# A nanobody against a Chloroflexota pyrrolo-quinoline quinone repeat protein

The target is a pyrrolo-quinoline quinone repeat domain-containing protein from Chloroflexota, possibly just one domain of it: MSGSVYIGSEDFTLRAFDSATGTPLWSYLTGGQVLGGPTATSSAVYFGSNDNNVYALDASTGANLWTVDRQRKWDTFGPENKRDYCR

The starting binder is a 124-residue nanobody (VHH): QVQLQESGGGLVQAGGSLRLSCAASEHIDSFLALGWFRQAPGKEREFVAAIVNRSGRTYYADSVKGRFTISRDNAKRTQYLQMSSLKPEDTAVYYCAAMRRPGTILSPEDYNYWGQGTQVTVSS

Predicted structure:
Amino acid sequence: MSGSVYIGSEDFTLRAFDSATGTPLWSYLTGGQVLGGPTATSSAVYFGSNDNNVYALDASTGANLWTVDRQRKWDTFGPENKRDYCR
Amino acid sequence: QVQLQESGGGLVQAGGSLRLSCAASEHIDSFLALGWFRQAPGKEREFVAAIVNRSGRTYYADSVKGRFTISRDNAKRTQYLQMSSLKPEDTAVYYCAAMRRPGTILSPEDYNYWGQGTQVTVSS
């Protein structure tokens, strides 16, 4: 693991910090509060927002990898069109 | 279309102060964040300051922390950058910007709307 800490906030952000120093790395602003705990790998961080989306961001830069609408149901896409609602 | 217009730039001596204003053509509470960036001759556009509109949380580049203050007045559709203790290194064209969609606060690529820029020149 890269040694990063990810904190969601009522201020609509997910923020990343270096775990050893506390140095801010990046902040990703969403359209709603980020209250749930994020899930991270060495390359990506995943979290939900009260803007009804699930986000996947690059762990080192905060760049958006993908965004999906949390309210979307799997059955509306069918097996051929299934979208991955990671974490 | 959203339009942003900067004002308040000019020539100032080192140690001096300026206040930049950025008027928006629509209510600024419709944006997720408001920001300022600058570009010195021969350099890339760099982040200066931002404010998250709903929370009021502010972000500053390390080079300007303690000297610059971003604020906004939603009723006037205006954001401000108060610059103090100015240094020759602060000489640049300053741009205001607004973020409408989710994105990284420090990255100019994630801001959707930009002003035309206002020149700030700090003489030694």

Numbering runs sequentially along each chain rather than following an antibody scheme. All structures and effects on binding here are computed predictions, not measurements.

The site on the target comprises strand residues F12, T13, R15, W26 to L29 and Y55, with loop residues D11, T30, G31 and T61 to A63. The binder's CDR3 lies along the strand, G103 making a backbone hydrogen bond with target L29 and I105 another with target S27. Beside them, binder P102 rests on target Y28, T30 and Y55, and binder T104 hydrogen-bonds to the backbone of target G62.

The binder's L32, V52, M99 and I105 gather around target L29. In CDR2, R54 lies against target F12, S55 against D11 and Y59 against S27, while R57 forms a salt bridge with D11, close to the like charge of target R15.

Each step makes one or more swaps in the running best, initially this starting design.

## 1. R54L+R57G+G103D

The predicted verdict on R54L+R57G+G103D is strongly detrimental, and the binder finds no reliable placement. The swaps replace the arginine on target F12, remove the salt bridge to target D11, and put a carboxylate where the binder's backbone meets target L29. Any of these could be responsible, and none is kept.

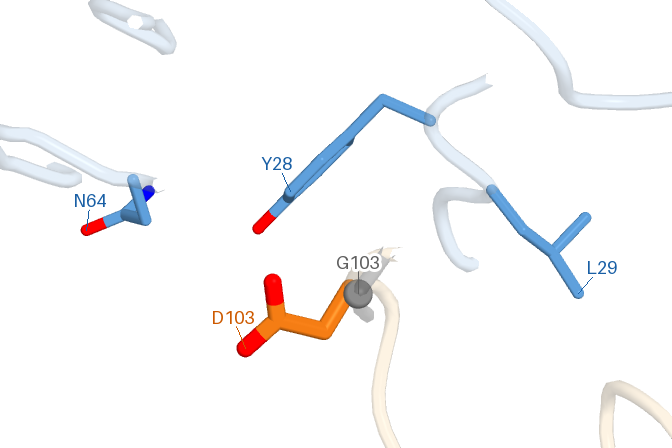
G103D, laid onto the earlier pose near target Y28, L29 and N64, with the old side chain gray, the new one orange and target residues blue. Only one of the repeated predictions is pictured each time, with dashes for its possible hydrogen bonds; the text follows the consensus of the predictions, so the two can differ.

## 2. A33G

The modeled complex suggests that A33G leaves binding about where it is. Binder residue 33, in CDR1, only grazes target L29 with or without its methyl group, which presumably contributes little. Elsewhere, binder T104 settles against target G62 and binder I105 loses its packing on L29. The running best keeps its alanine.

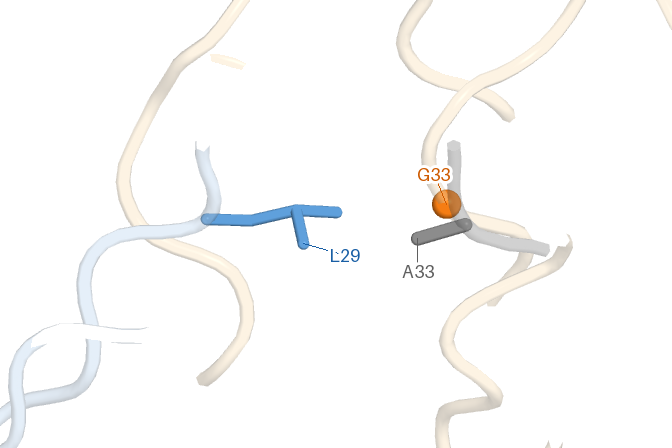
A33G beside target L29.

## 3. G103D+I105L

With G103D+I105L, predicted binding worsens sharply, and the model cannot dock the binder with confidence. Both positions had made backbone hydrogen bonds to the target strand, at L29 and S27. Leucine keeps isoleucine's hydrophobicity but moves its branch point, whereas aspartate adds both bulk and charge. The aspartate, shared with step 1, is the likelier suspect, though it is not isolated. Both are dropped.

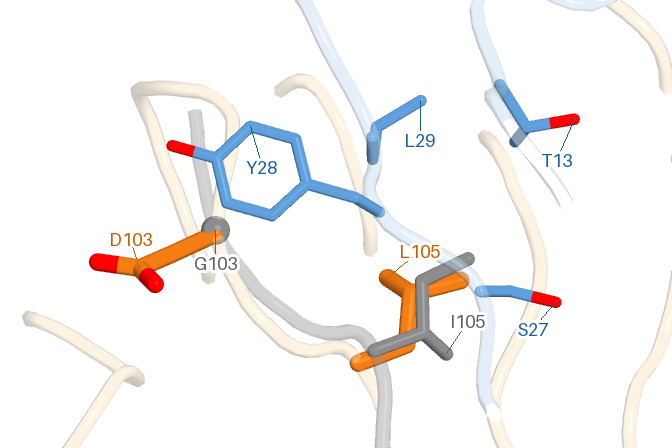
I105L and G103D, laid onto the earlier pose near target T13, S27, Y28 and L29.

## 4. P102L

With P102L in place, the binder is expected to bind less well. The proline had fitted against target Y28, T30 and Y55; the leucine instead touches target P24 in a different pose. Proline's compact ring probably suits that aromatic patch while also fixing the bend of CDR3, a job that leucine cannot do. Proline stays.

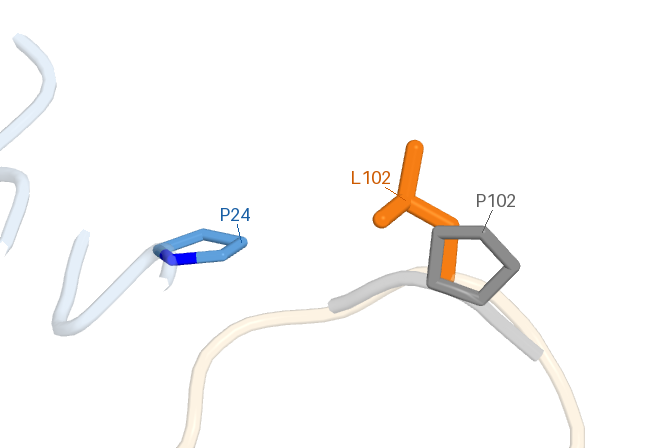
P102L near target P24, with the old binder laid onto the new pose.

## 5. L106G

In silico, L106G should raise affinity. Binder residue 106 makes no lasting contact with the target in either form, but its neighbor I105 now packs against target S27 as well as hydrogen-bonding to it. The effect looks indirect: glycine may let CDR3 settle more comfortably along the strand. L106G enters the running best.

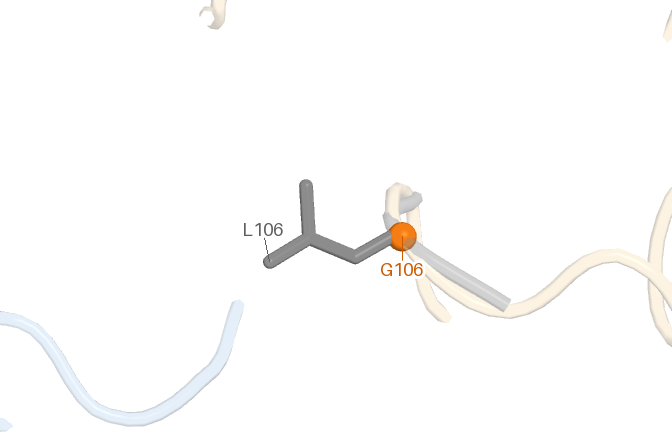
L106G, with no target residue close enough to be drawn.

## 6. G103A

Modeling suggests that with G103A the binder loses a great deal of affinity, and no convincing pose remains. Here the only change is a methyl group, at the residue whose backbone pairs with target L29. I infer that there is no room for a side chain, or that the loop needs backbone angles only glycine adopts easily. Either could also account for steps 1 and 3. Glycine stays.

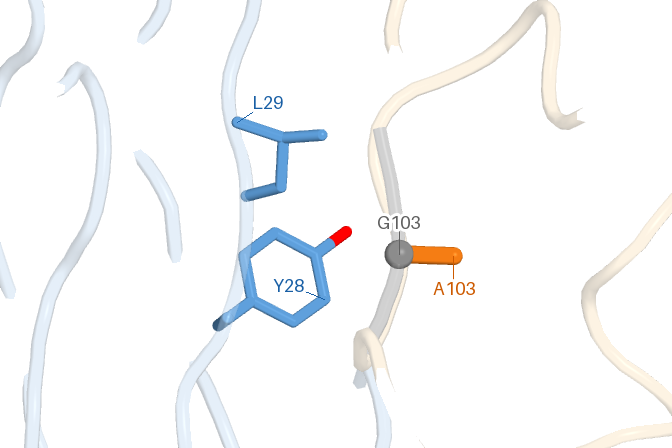
G103A beside target Y28 and L29.

## 7. V52I+T104L

The V52I+T104L variant is predicted to be beneficial. Binder I52 stays against target L29, with one more carbon than valine. At binder position 104, threonine's hydrogen bond to the target G62 backbone gives way to leucine packing on W26, Y28 and G62. A nonpolar side chain plausibly suits those aromatic rings, although the gain belongs to the pair. Both swaps carry forward.

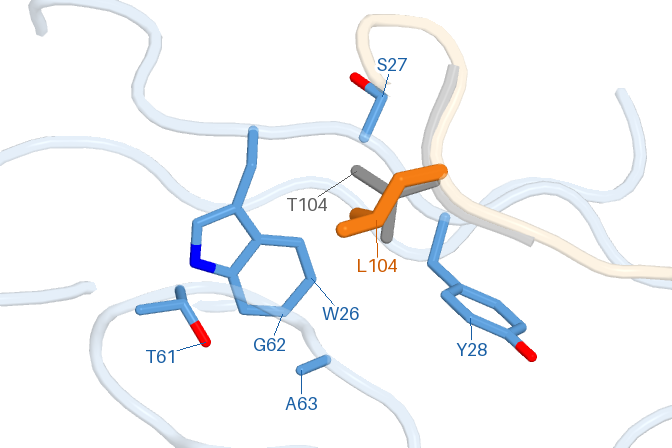
T104L among target W26, S27, Y28 and T61 to A63.

## 8. L32D+M99W+G103A

The model suggests that L32D+M99W+G103A greatly loosens binding, leaving the placement uncertain. Binder L32 and M99 both flanked target L29, so the swaps bring a charge and a bulky ring toward a small hydrophobic contact. But G103A does comparable damage alone, so we learn little about the other two. The running best is unchanged.

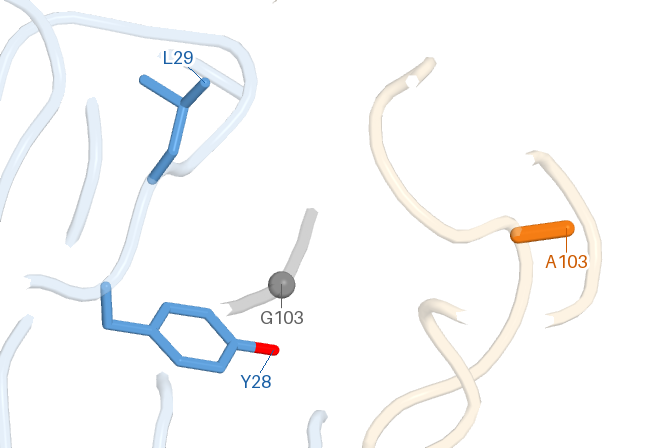
G103A, laid onto the earlier pose beside target Y28 and L29.

## 9. L104Y

For L104Y, the computed binding is much worse. The tyrosine still packs on target W26, Y28 and G62, and even restores a hydrogen bond to the G62 backbone, so the contacts do not explain the drop. Perhaps the large, rigid ring fits only at some cost to the loop. Leucine is retained.

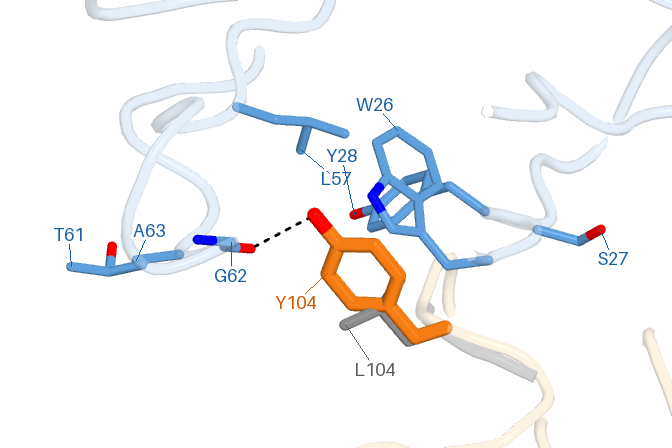
L104Y among target W26, S27, Y28, L57 and T61 to A63.

## 10. A33V+M99A+L104S

Carrying A33V+M99A+L104S, the binder is predicted to bind far less well. Its V33 now reaches target L29 properly, but A99 is too short to keep methionine's contact with that residue. Binder S104 hydrogen-bonds to the target G62 backbone and gives up leucine's packing, including that on W26 and Y28. The lost hydrophobic contact may outweigh the additions, though the swaps cannot be separated. All are discarded.

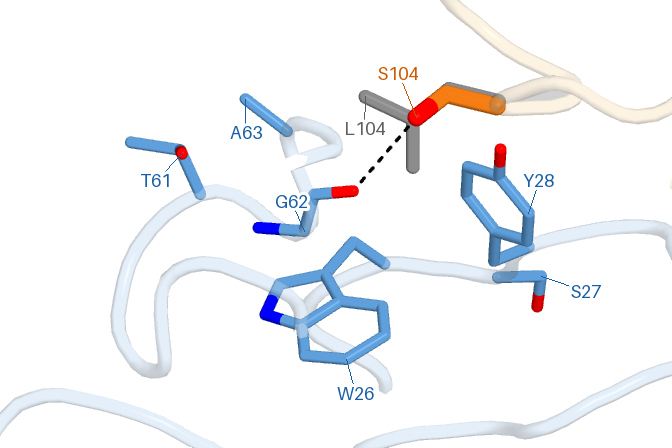
L104S among target W26, S27, Y28 and T61 to A63.

## 11. G103P

G103P should, by the model, lower affinity drastically, and the complex has no dependable pose. Proline adds a ring, restricts the backbone and removes the amide hydrogen, just where the binder pairs with target L29. This fits the reading from alanine that the position needs glycine's size or flexibility. The swap is dropped.

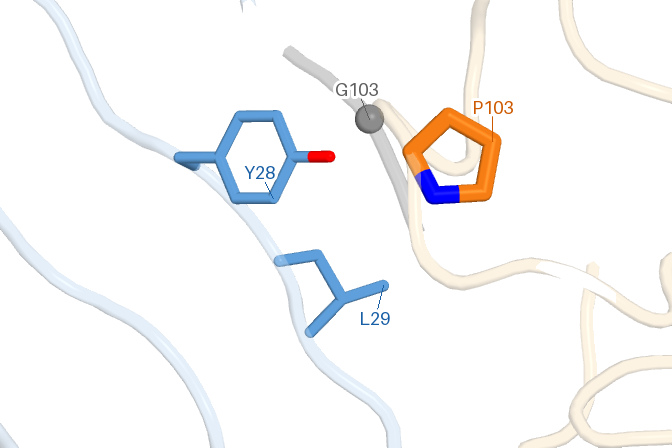
G103P beside target Y28 and L29.

## 12. P102A+G103N+I105L

Modeling indicates that P102A+G103N+I105L costs the binder much of its affinity, with no trustworthy docking. The swaps remove the ring that rested on target Y28, T30 and Y55 and alter both residues paired with the strand. Asparagine can often stand in for glycine in turns, but it does not preserve the pose in this company. None carries forward.

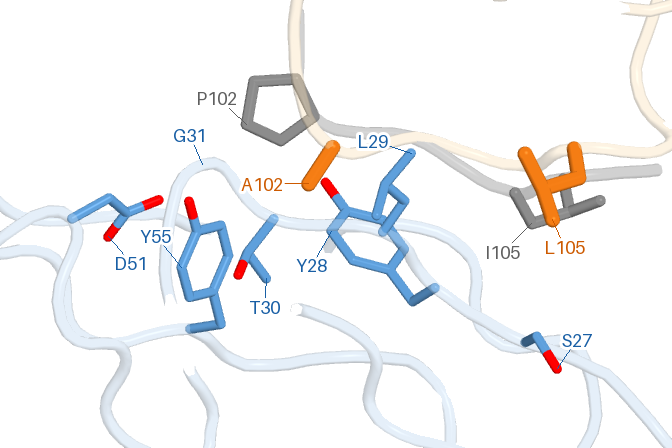
P102A and I105L, laid onto the earlier pose near target S27 to G31, D51 and Y55.

## 13. Y59E+G103Y

Y59E+G103Y comes out as highly detrimental in the prediction, and the binder cannot be placed securely. Glutamate replaces the ring that lay on target S27, in a neighborhood containing both acidic D11 and basic R15. Its effect is hidden, since a tyrosine at binder position 103 would probably be enough to disrupt the pairing with target L29. The running best stands.

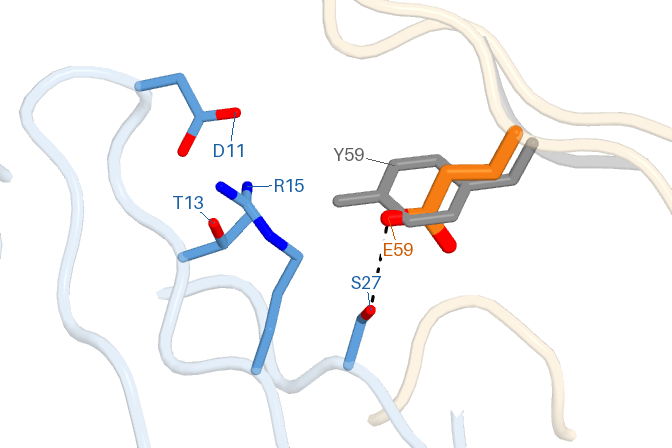
Y59E near target D11, T13, R15 and S27.

## 14. L32E+P102L

The modeling suggests that L32E+P102L loosens binding severely, with no clear pose. P102L is already unfavorable alone, and glutamate now replaces a binder leucine that covered target L29. A carboxylate there would plausibly pay to shed its water. The drop is larger than in step 4, but the background has also changed, so blame is uncertain. Neither swap is kept.

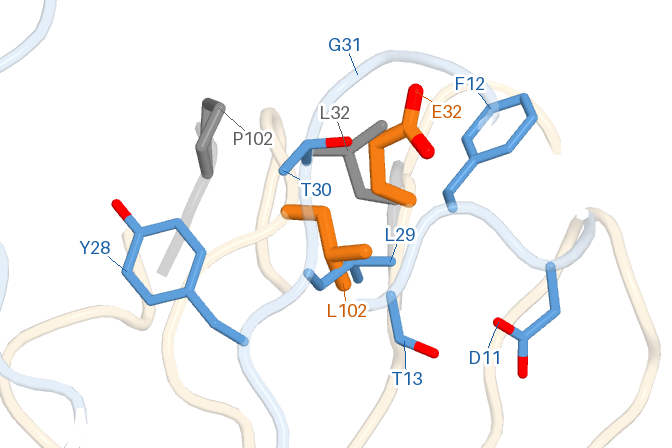
P102L and L32E, laid onto the earlier pose near target D11 to T13 and Y28 to G31.

## 15. L32A+Y59R+L104F

Predicted binding for L32A+Y59R+L104F is far worse, and the binder's position is unresolved. Alanine shortens a side chain that reached target L29, arginine replaces the ring on target S27, and phenylalanine takes over the spot beside target W26 and Y28. That last swap recalls the tyrosine of step 9, although all three could contribute. They are set aside.

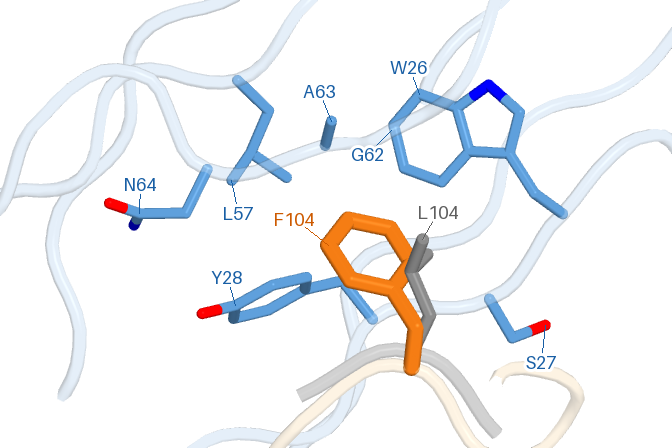
L104F, laid onto the earlier pose near target W26 to Y28, L57 and G62 to N64.

## 16. S55A+L104V+Y111W

With S55A+L104V+Y111W, the binder is expected to bind better. Its A55 stays against target D11 without the hydroxyl, and V104 keeps target Y28 and G62 while letting go of W26. Binder residue 111 has no persistent target contact as either aromatic, and I105 loses its packing on target S27. These contacts do not account for the gain. Valine's branching may favor an extended backbone, but no swap can be credited alone. All three join the running best.

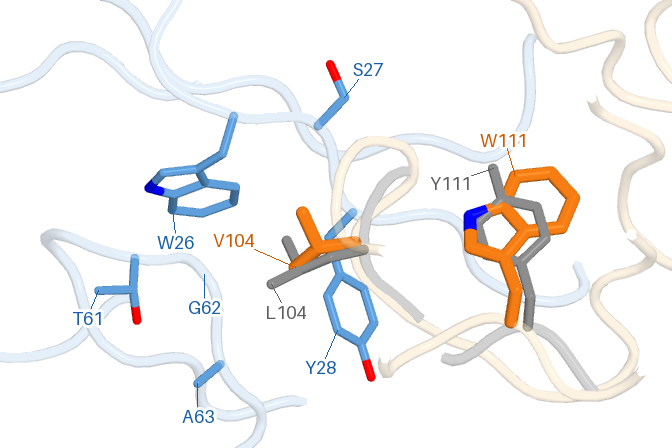
L104V and Y111W, with target W26, S27, Y28 and T61 to A63.

## 17. Y59R+V104P

In silico, Y59R+V104P should lower affinity greatly. In the running best, binder Y59 hydrogen-bonds to target D11 and packs on S27. Arginine forms a salt bridge with D11 and a hydrogen bond with S27, but also presses against the positive charge of target R15. Meanwhile binder R57 loses its own bridge to D11, so one ion pair merely replaces another.

Binder P104 keeps target Y28 but loses G62, and binder L32 comes off target L29. The binder's I52 and A55 gain contact with target F12, apparently too little to compensate. Charge crowding, a constrained CDR3 or both may be responsible, and neither swap is kept.

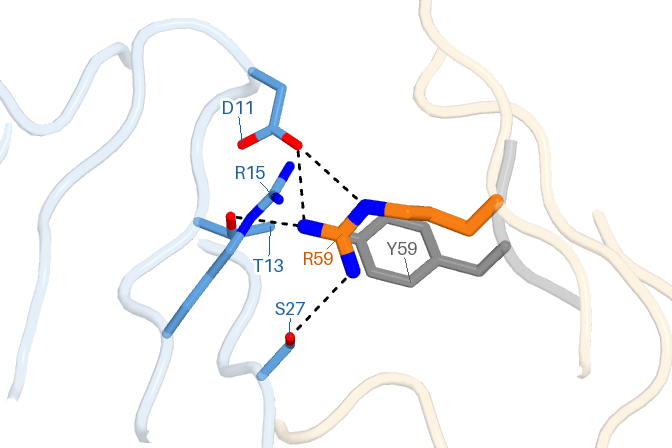
Y59R near target D11, T13, R15 and S27.

## The final design

The best design overall comes from step 16 and differs from the start by V52I+S55A+T104V+L106G+Y111W: QVQLQESGGGLVQAGGSLRLSCAASEHIDSFLALGWFRQAPGKEREFVAAIINRAGRTYYADSVKGRFTISRDNAKRTQYLQMSSLKPEDTAVYYCAAMRRPGVIGSPEDWNYWGQGTQVTVSS

It is predicted to bind far better than the starting nanobody, and its interface is modeled with confidence.

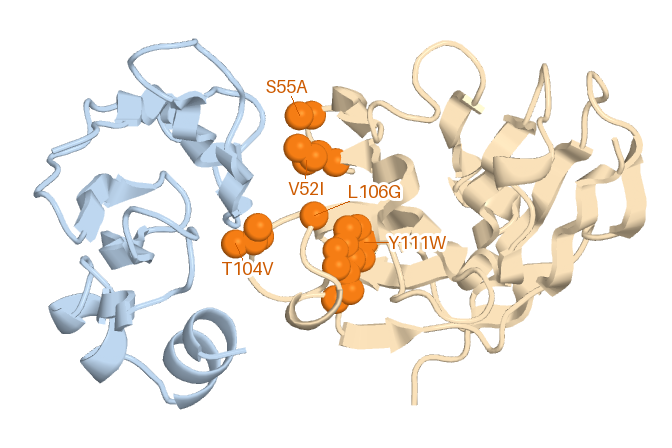
The whole final complex, target pale blue and binder pale orange, with side chains that differ from the start as orange spheres.

## What this target wants

The predictions favor a CDR3 that pairs backbone to backbone with the target strand, through binder G103 and I105 to target L29 and S27. Glycine at 103 is the clearest preference, since every variant replacing it loses a reliable pose. Proline is favored at binder position 102, against target Y28, T30 and Y55. Position 104 does best in designs with a modest aliphatic side chain, valine or leucine, against target Y28 and G62. Tyrosine there is unfavorable despite its extra hydrogen bond, and phenylalanine, serine and proline appear only in poorer combinations. Glycine at 106 helps without a steady contact of its own.

Around target L29, the favored designs keep a hydrophobic cluster of binder L32, I52, M99 and I105. At target D11 they keep the R57 salt bridge and the Y59 hydrogen bond, with small A55 alongside and R54 on target F12. On the weaker evidence of combined swaps, the predictions also argue against charging or trimming the cluster around L29, and against bringing more positive charge toward target R15.